Designing a helical minibinder for an ATP-cone domain

A binder for this site has to serve two kinds of chemistry at once. The target, an ATP-cone domain-containing protein from the Microgenomates group, presents a mostly helical surface where aromatic and aliphatic side chains lie among lysines and arginines. The greasy groups favor burial, while the charged ones need water or a polar partner.

The target sequence: MKLWYDIEAMELMIRKRNGNLEPYDAEKIVRVTTAAGLRPIDASELAEKVTRWIELQAKKNPQVTSIQIRDKVFKELEKVNKYASGLYAWYQNLKDKKYTARD

The starting binder, a minibinder of 84 residues in four helices: QEEFENLSPEDMEAIFEEFLENGKDSKEAFKKFLKAVAKAQGIDVDKLSEEELEELAEKFTQVFLKRRGGNLEEFKKANDDLDD

Co-folded model of the target and the binder:
């Protein structure tokens, strides 16, 4: 019984931008969306929707990436909180501009 | 208390919406947002460097987010942790 639980827990590995693998952690989604101004209950609901989506993607293609998670979080934010989704976009623009300015 | 405290929640929303309205060209939307923040404080945009405008807009975003129950420093850390 415990072996089966361990196997299922490890099926949700996320490929980071640097190619490394790490376990999927829904708490990261809760933290970022709460910091963006969502109430804790709304942040938890969003994280649950993203988790269910990731589980379905992993069945189809086991290479779930941090980029896919970020994009899914953004899409769900657009549905429920335009200011939180806007903050997401604002920060991406800020990061992209700073990288460009270095060149 | 010090910066942007005289702006109503509705005024701050309107300023942030300058950014939201122009998703087609992210540089253009970002520039519009920077200028709207400066104008709201009566600051001549031409007297500020791009870096100074960005700092002012970040302070605005910090206050705006705090009023809505969020935290800009935590958002940046959590976003980077998720996005990386």

All structures and outcomes here are computational, so each effect on binding is predicted, not measured in an experiment. Each mutant is built from and compared with the parent, meaning the best design so far.

What does F16L+L72I do in the binder's first and fourth helices? It ranks worse. Phe16 lies against the target's Gly86 and Leu87, whereas leucine touches Tyr83 instead. Ile72 gives up the contact that Leu72 makes with the target's Trp90. Either change could be responsible, since both abandon existing nonpolar contacts.

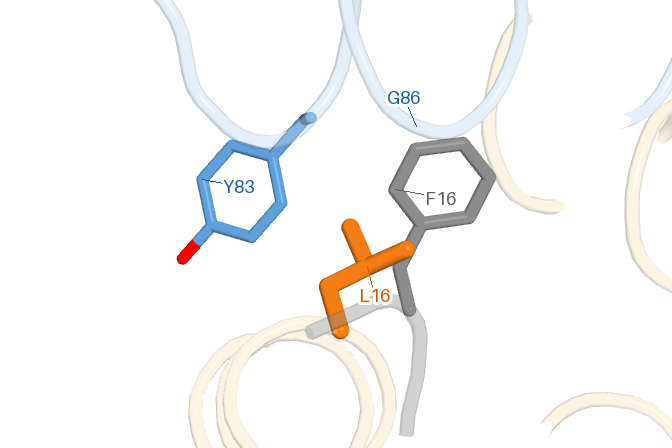
F16L near target Tyr83 and Gly86, with the old binder laid onto the new pose, the old side chain gray, the new one orange and target residues blue. These views use one predicted model apiece and draw its polar contacts as dashes; a bond that most other predictions lack is treated as absent in the text.

How do the aromatic rings of E54W+N71F fare? The pair is predicted to be deleterious. In helix 3, Glu54 forms a salt bridge with the target's Lys97; tryptophan rests against Leu94 and Lys97 but cannot pair with the charge. Loop position 71 keeps its backbone hydrogen bond to target Ala35, and the ring adds no contact.

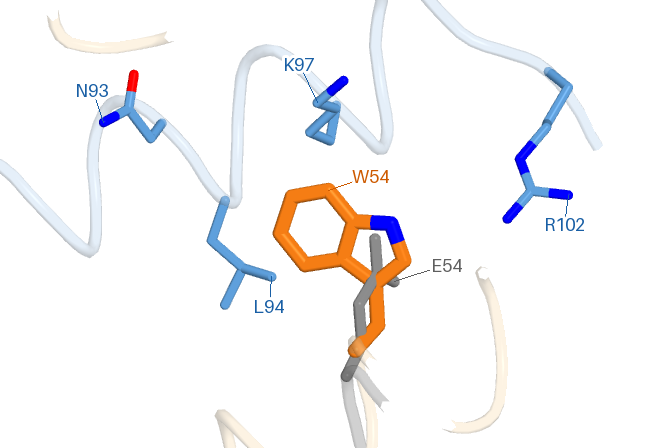
E54W with target Asn93, Leu94, Lys97 and Arg102.

What about the tryptophans of F33W+N71W? This mutant ranks worse. Phe33 in helix 2 meets the target's Trp90, but the larger ring leaves it and only grazes Tyr83. The binder shifts, losing the salt bridge from its Glu17 to target Lys82. Trp71 simply retains the backbone bond to target Ala35.

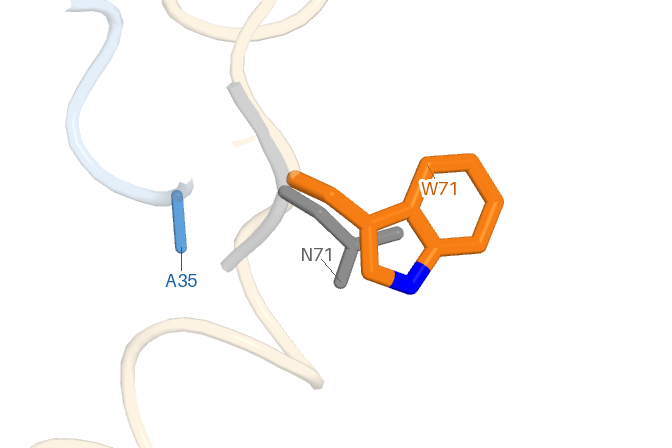
N71W beside target Ala35.

How does F19I+E74A compare? It is computed to be unfavorable. Phe19 in helix 1 covers the target's Gly86, Ala89 and Trp90, while isoleucine makes no lasting contact. Position 74 only brushes target Ala35 before and after, so the lost ring is the likelier cause.

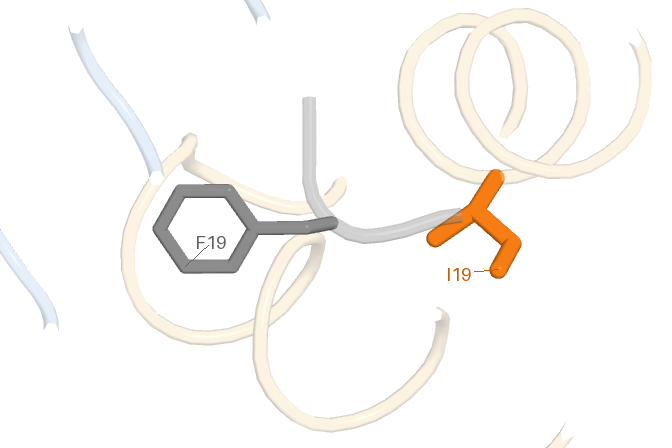
F19I, with the old binder laid onto the new pose and no target residue close enough to draw.

What happens with S26T+F64L? The mutant ranks far better and becomes the parent. Ser26 in helix 2 hardly reaches the target's Asn93, but Thr26 nestles against Phe74, Glu78 and Ser85 and hydrogen bonds to Glu78. Threonine's methyl and hydroxyl plausibly suit this mixed patch. In helix 3, Leu64 keeps phenylalanine's contact with target Tyr83, adding a backbone hydrogen bond to it and a contact with Leu87. The binder's Lys27 also gains target Phe74 and Ala89, although its Glu17 loses the bridge to Lys82. Both substitutions carry forward, and their shares of the gain cannot be separated.

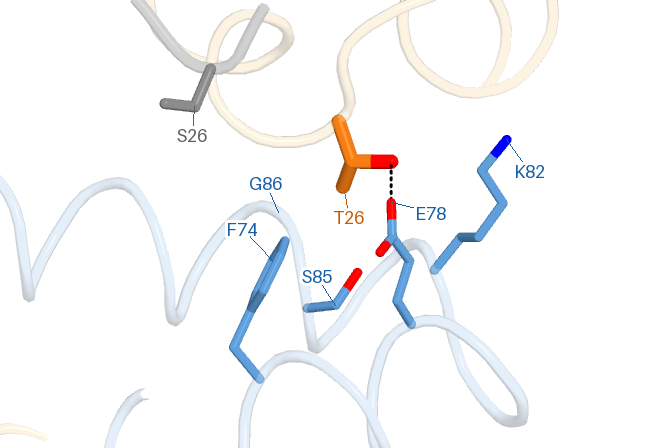
S26T among target Phe74, Glu78, Lys82, Ser85 and Gly86, with the old binder laid onto the new pose.

Where does L20M+T61L land against this parent? It ranks worse. Leu20 in helix 1 touches the target's Lys82 and Tyr83 and makes a backbone hydrogen bond to Lys82; methionine keeps only the Lys82 contact. Leu61 extends threonine's contact with target Trp90 to Leu87 and Tyr91, but the binder's Glu54 loses a salt bridge to Lys98. More nonpolar contact in one place does not guarantee a better whole.

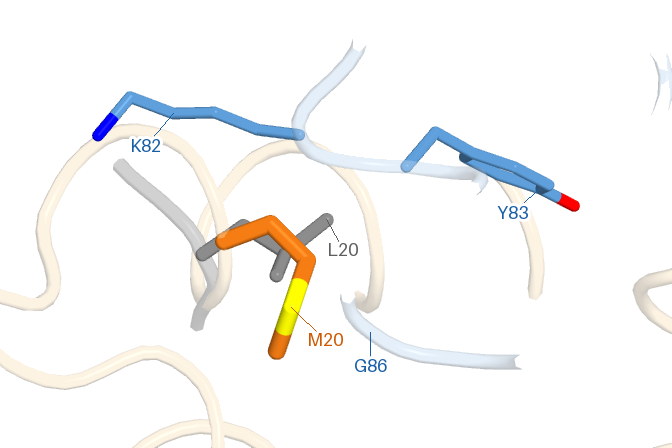
L20M with target Lys82, Tyr83 and Gly86.

And L20M+A29V? This pairing is predicted to be strongly deleterious. Met20 again lets go of the target's Tyr83, and the binder's Phe16 leaves Gly86 and Leu87. Position 29 has no stable target contact with either side chain, so any effect of valine is probably indirect.

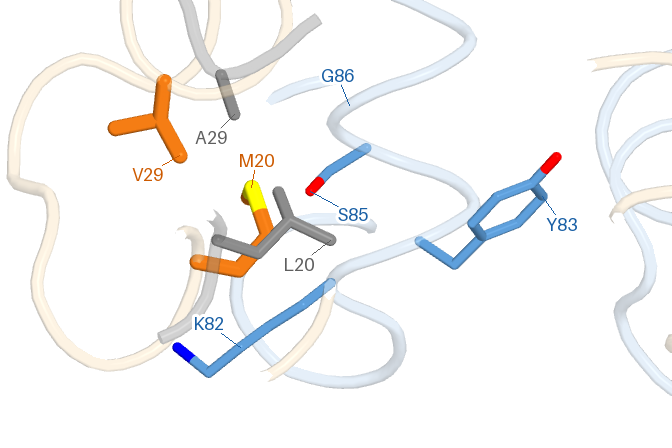
L20M+A29V with target Lys82, Tyr83, Ser85 and Gly86.

What is the effect of K27E+L82A? The mutant ranks worse. Lys27 lies along the target's Phe74 and Ala89, whereas the shorter, oppositely charged glutamate only skims Asn93. In helix 4, Leu82 leans on target Lys28 and makes a backbone hydrogen bond to Lys16. Alanine loses that bond and most of the contact, so both ends of the interface give something up.

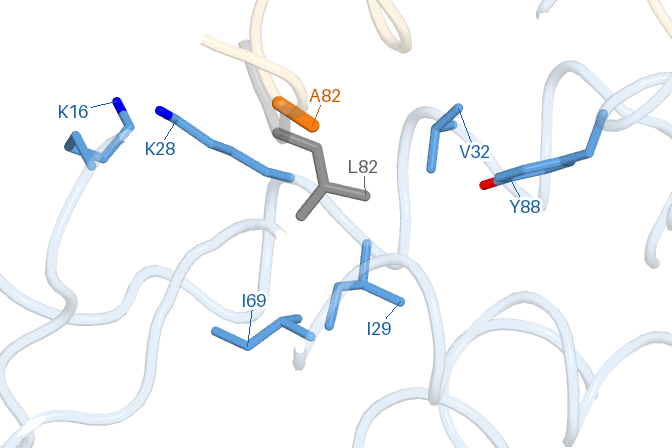
L82A with target Lys16, Lys28, Ile29, Val32, Ile69 and Tyr88.

How does F16Y+D81I turn out? It is predicted to be neutral, and the parent stays. Tyr16 keeps its ring against the target's Tyr83 and Leu87 and hydrogen bonds to their backbone, though it leaves Gly86. Ile81 preserves aspartate's backbone bond to target Lys16 but trades the one to Lys28 for nonpolar contact. Both may be tolerated, or their effects may cancel.

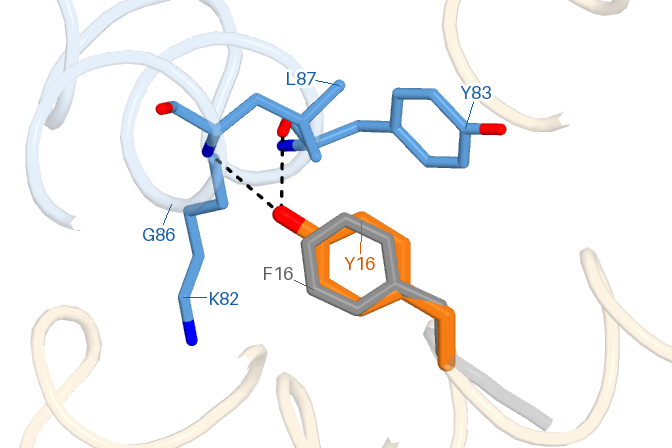
F16Y with target Lys82, Tyr83, Gly86 and Leu87.

What comes of L64F+D84E? The combination is computed to be unfavorable. Restoring Phe64 removes the contact with the target's Leu87 and the backbone bond to Tyr83, and the binder's Thr26 loses its hydrogen bond to Glu78. The terminal Asp84 bonds with target Arg17, Lys95 and Tyr99, but glutamate keeps none of these interactions. Length seems to matter here even with the charge unchanged.

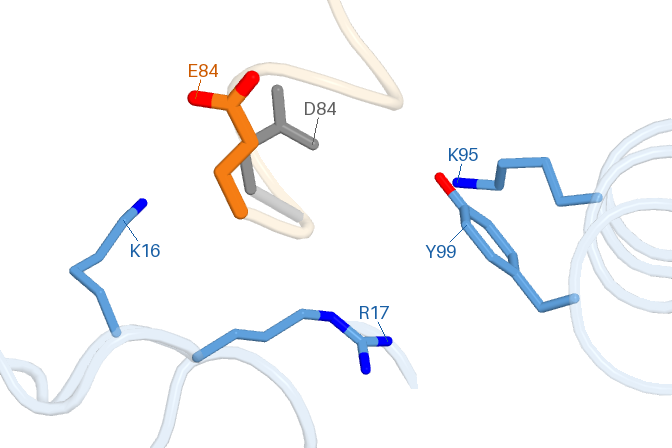
D84E with target Lys16, Arg17, Lys95 and Tyr99.

How does helix 3 respond to E58I+L64T? The mutant ranks far worse. Position 58 stays at the fringe of the target's Trp90. Thr64 hydrogen bonds to target Tyr83 but no longer reaches Leu87, which the binder's Phe16 also loses. Among the side chains tried at 64, only leucine spans both target residues, which may explain why the parent outranks the alternatives.

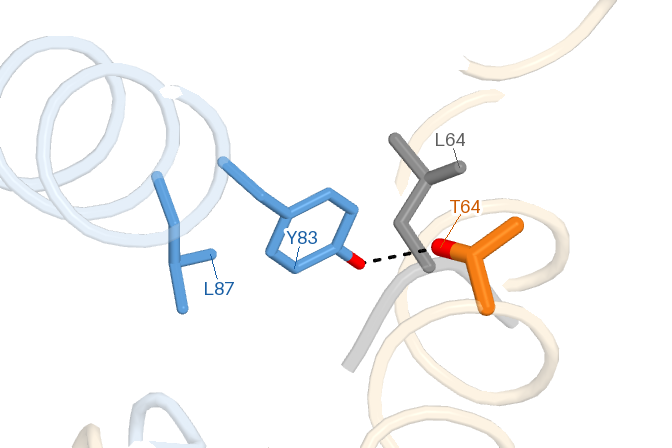
L64T with target Tyr83 and Leu87.

What does L72F+D83T do in helix 4? It is predicted to be beneficial, and both substitutions enter the new parent. Leu72 has no persistent target contact in the outgoing parent, while phenylalanine reaches Tyr91. Asp83 forms salt bridges with the target's Arg17 and Arg70 but also sits near the negative Asp96. Threonine gives up the bridges, keeps the backbone bond to Arg17 and the contact with Arg70, and adds a backbone bond to Ser66. The new aromatic contact and relief from repulsion could each contribute.

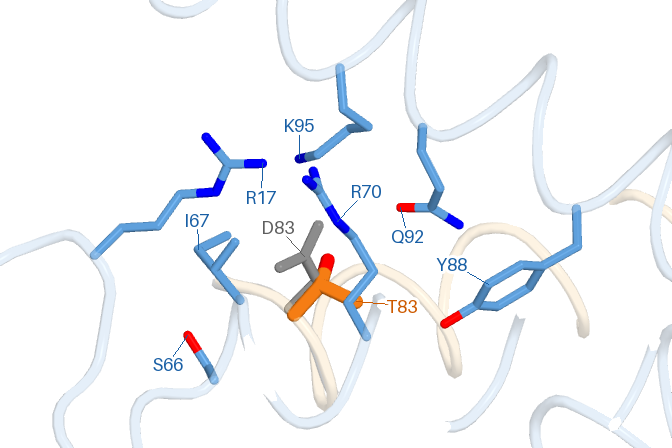
D83T with target Arg17, Ser66, Arg70, Gln92 and Lys95.

How do the valines of E50V+A57V fare in helix 3? They rank worse. Glu50 is only marginally near the target's Lys97, and Val50 touches Lys98. Ala57 sits against target Trp90, whereas Val57 meets Leu94, which the binder's Glu58 then loses. The larger side chain at 57 may nudge the helix out of place.

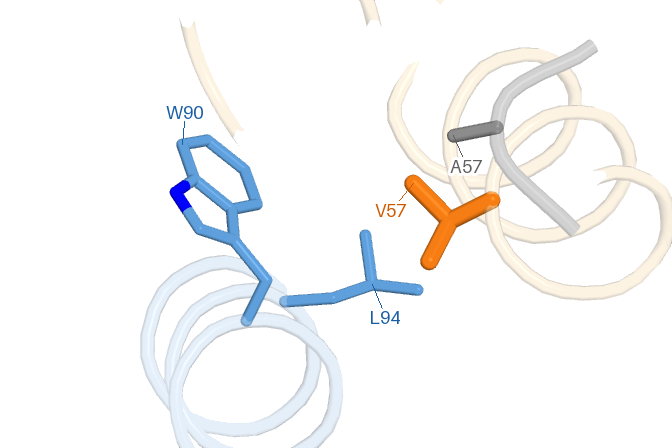
A57V with target Trp90 and Leu94.

What about F30L+N71H? The pair is computed to be strongly unfavorable. Phe30 in helix 2 bridges the target's Leu87 and Trp90, but leucine reaches only Trp90, and the binder's Thr26 parts from Phe74 and Glu78. His71 keeps the backbone bond to target Ala35. The visible losses point toward position 30, without clearing the histidine.

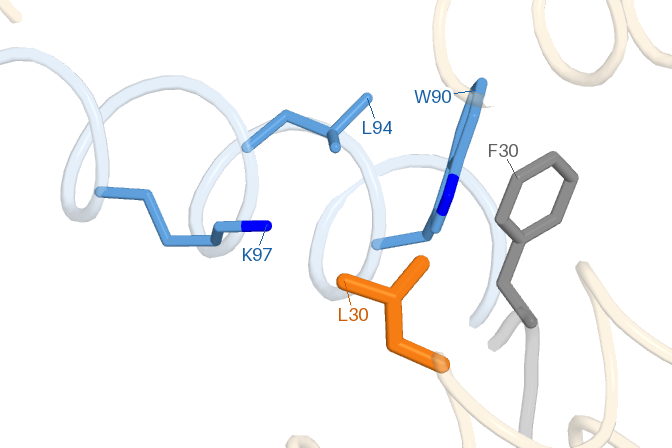
F30L with target Trp90, Leu94 and Lys97, the old binder laid onto the new pose.

Where does E54D+N71F fall? It ranks far worse. Glu54 now lies against the target's Leu94 and pairs with Lys98; the shorter aspartate loses both and pairs with Lys97. Phe71 again keeps the bond to target Ala35. Farther off, the binder's Leu20 and Thr26 lose contacts, suggesting a wider rearrangement.

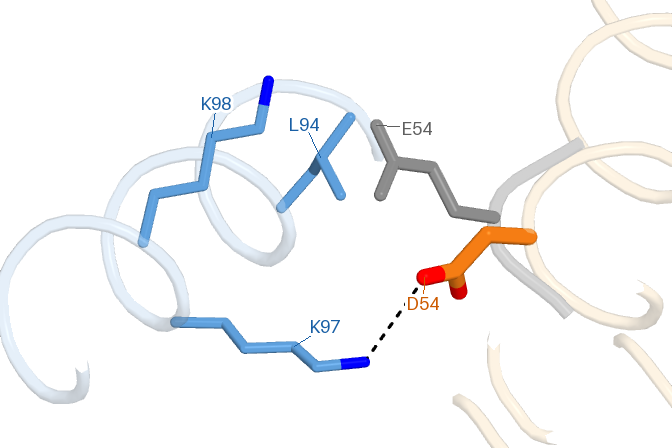
E54D with target Leu94, Lys97 and Lys98.

What happens with L20V+K27E? It is predicted to be strongly deleterious. Val20, like methionine, holds only the target's Lys82, losing Tyr83 and the backbone bond. Glu27 leaves target Phe74 and settles against Ala89, Trp90 and Asn93. The binder's Phe16 also slips off target Gly86 and Leu87.

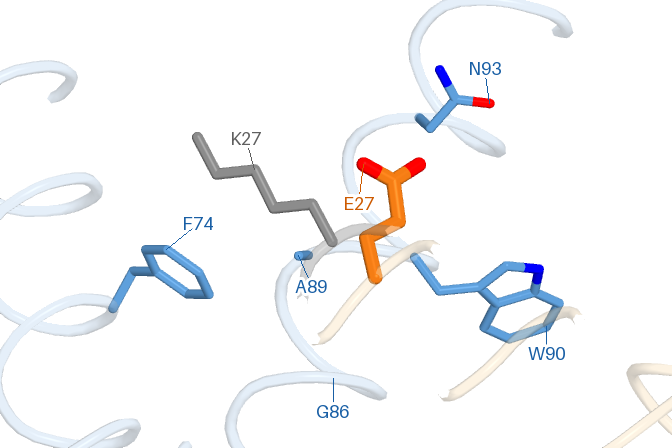
K27E with target Phe74, Gly86, Ala89, Trp90 and Asn93.

And K27E+K32R? This mutant ranks far worse. Glu27 gains a hydrogen bond to the target's Asn93 but again misses Phe74, while position 32 stays clear of the target as lysine or arginine. Every mutant with Glu27 loses Phe74, hinting that lysine's long hydrocarbon stem is useful, although K27E is never tested alone.

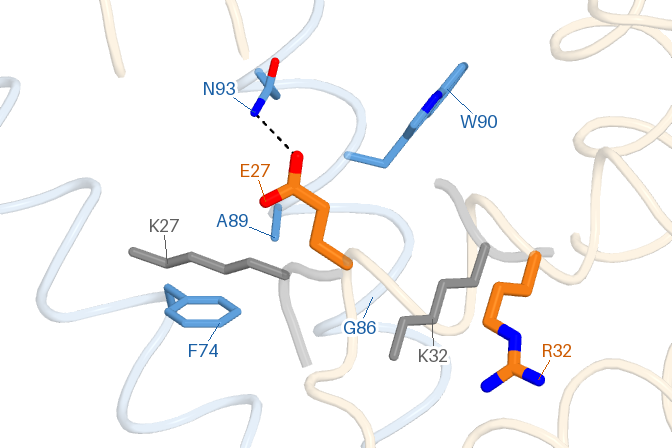
K27E+K32R with target Phe74, Gly86, Ala89, Trp90 and Asn93.

How does L65Y+A78V compare? It is computed to be strongly unfavorable. Tyr65 keeps leucine's contacts with the target's Ala36 and Leu87 and adds a hydrogen bond to the Tyr83 backbone. Val78 adds target Lys28 to alanine's Arg31 and Val32. These local gains do not explain the result, but the extra bulk may displace the binder, whose Leu20 loses target Tyr83 and whose Thr26 loses Phe74.

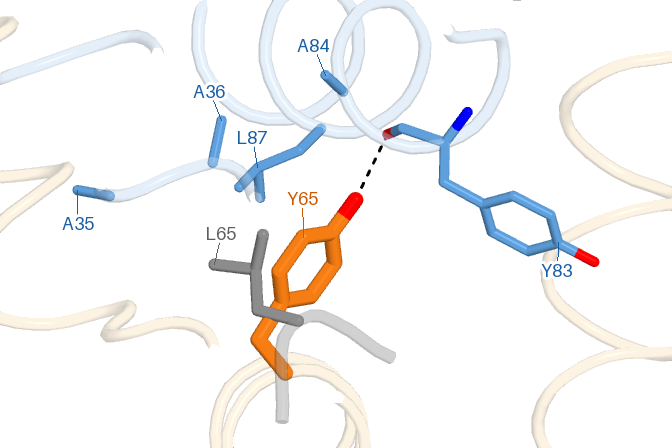
L65Y with target Ala35, Ala36, Tyr83, Ala84 and Leu87.

The best design overall carries S26T+F64L+L72F+D83T. It ranks far better than the starting binder, and its interface is modelled with confidence.

Its sequence: QEEFENLSPEDMEAIFEEFLENGKDTKEAFKKFLKAVAKAQGIDVDKLSEEELEELAEKFTQVLLKRRGGNFEEFKKANDDLTD

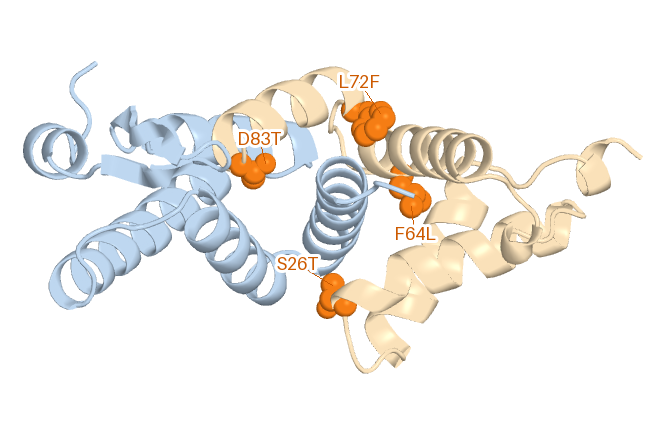
The final complex, with the target pale blue, the binder pale orange and the side chains that differ from the start as orange spheres.

The predictions favor a binder that closely covers the target's nonpolar stretch from Tyr83 to Tyr91. That means an aromatic ring at binder position 16, phenylalanine at 30, and leucines at 20, 64 and 65, with Phe72 and Phe75 against target Tyr91. Beside this core, they favor the binder's Thr26 and Lys27 at the patch around target Phe74 and Glu78. At the charged edges, the preferred binder has Glu54 reaching target Lys98, and a tail of Leu82, uncharged Thr83 and Asp84 whose backbone bonds to target Lys16, Arg17 and Ser66.

Because the substitutions come in pairs, the cautions are inferences. The models disfavor mutants that put an acid at binder position 27, replace Leu20 or Asn71, change the length of the acids at 54 and 84, or add bulk at 57, 65 and 78. On this target, a new local contact is not predicted to help when it comes at the cost of the fit around Phe74, Tyr83 and Leu87.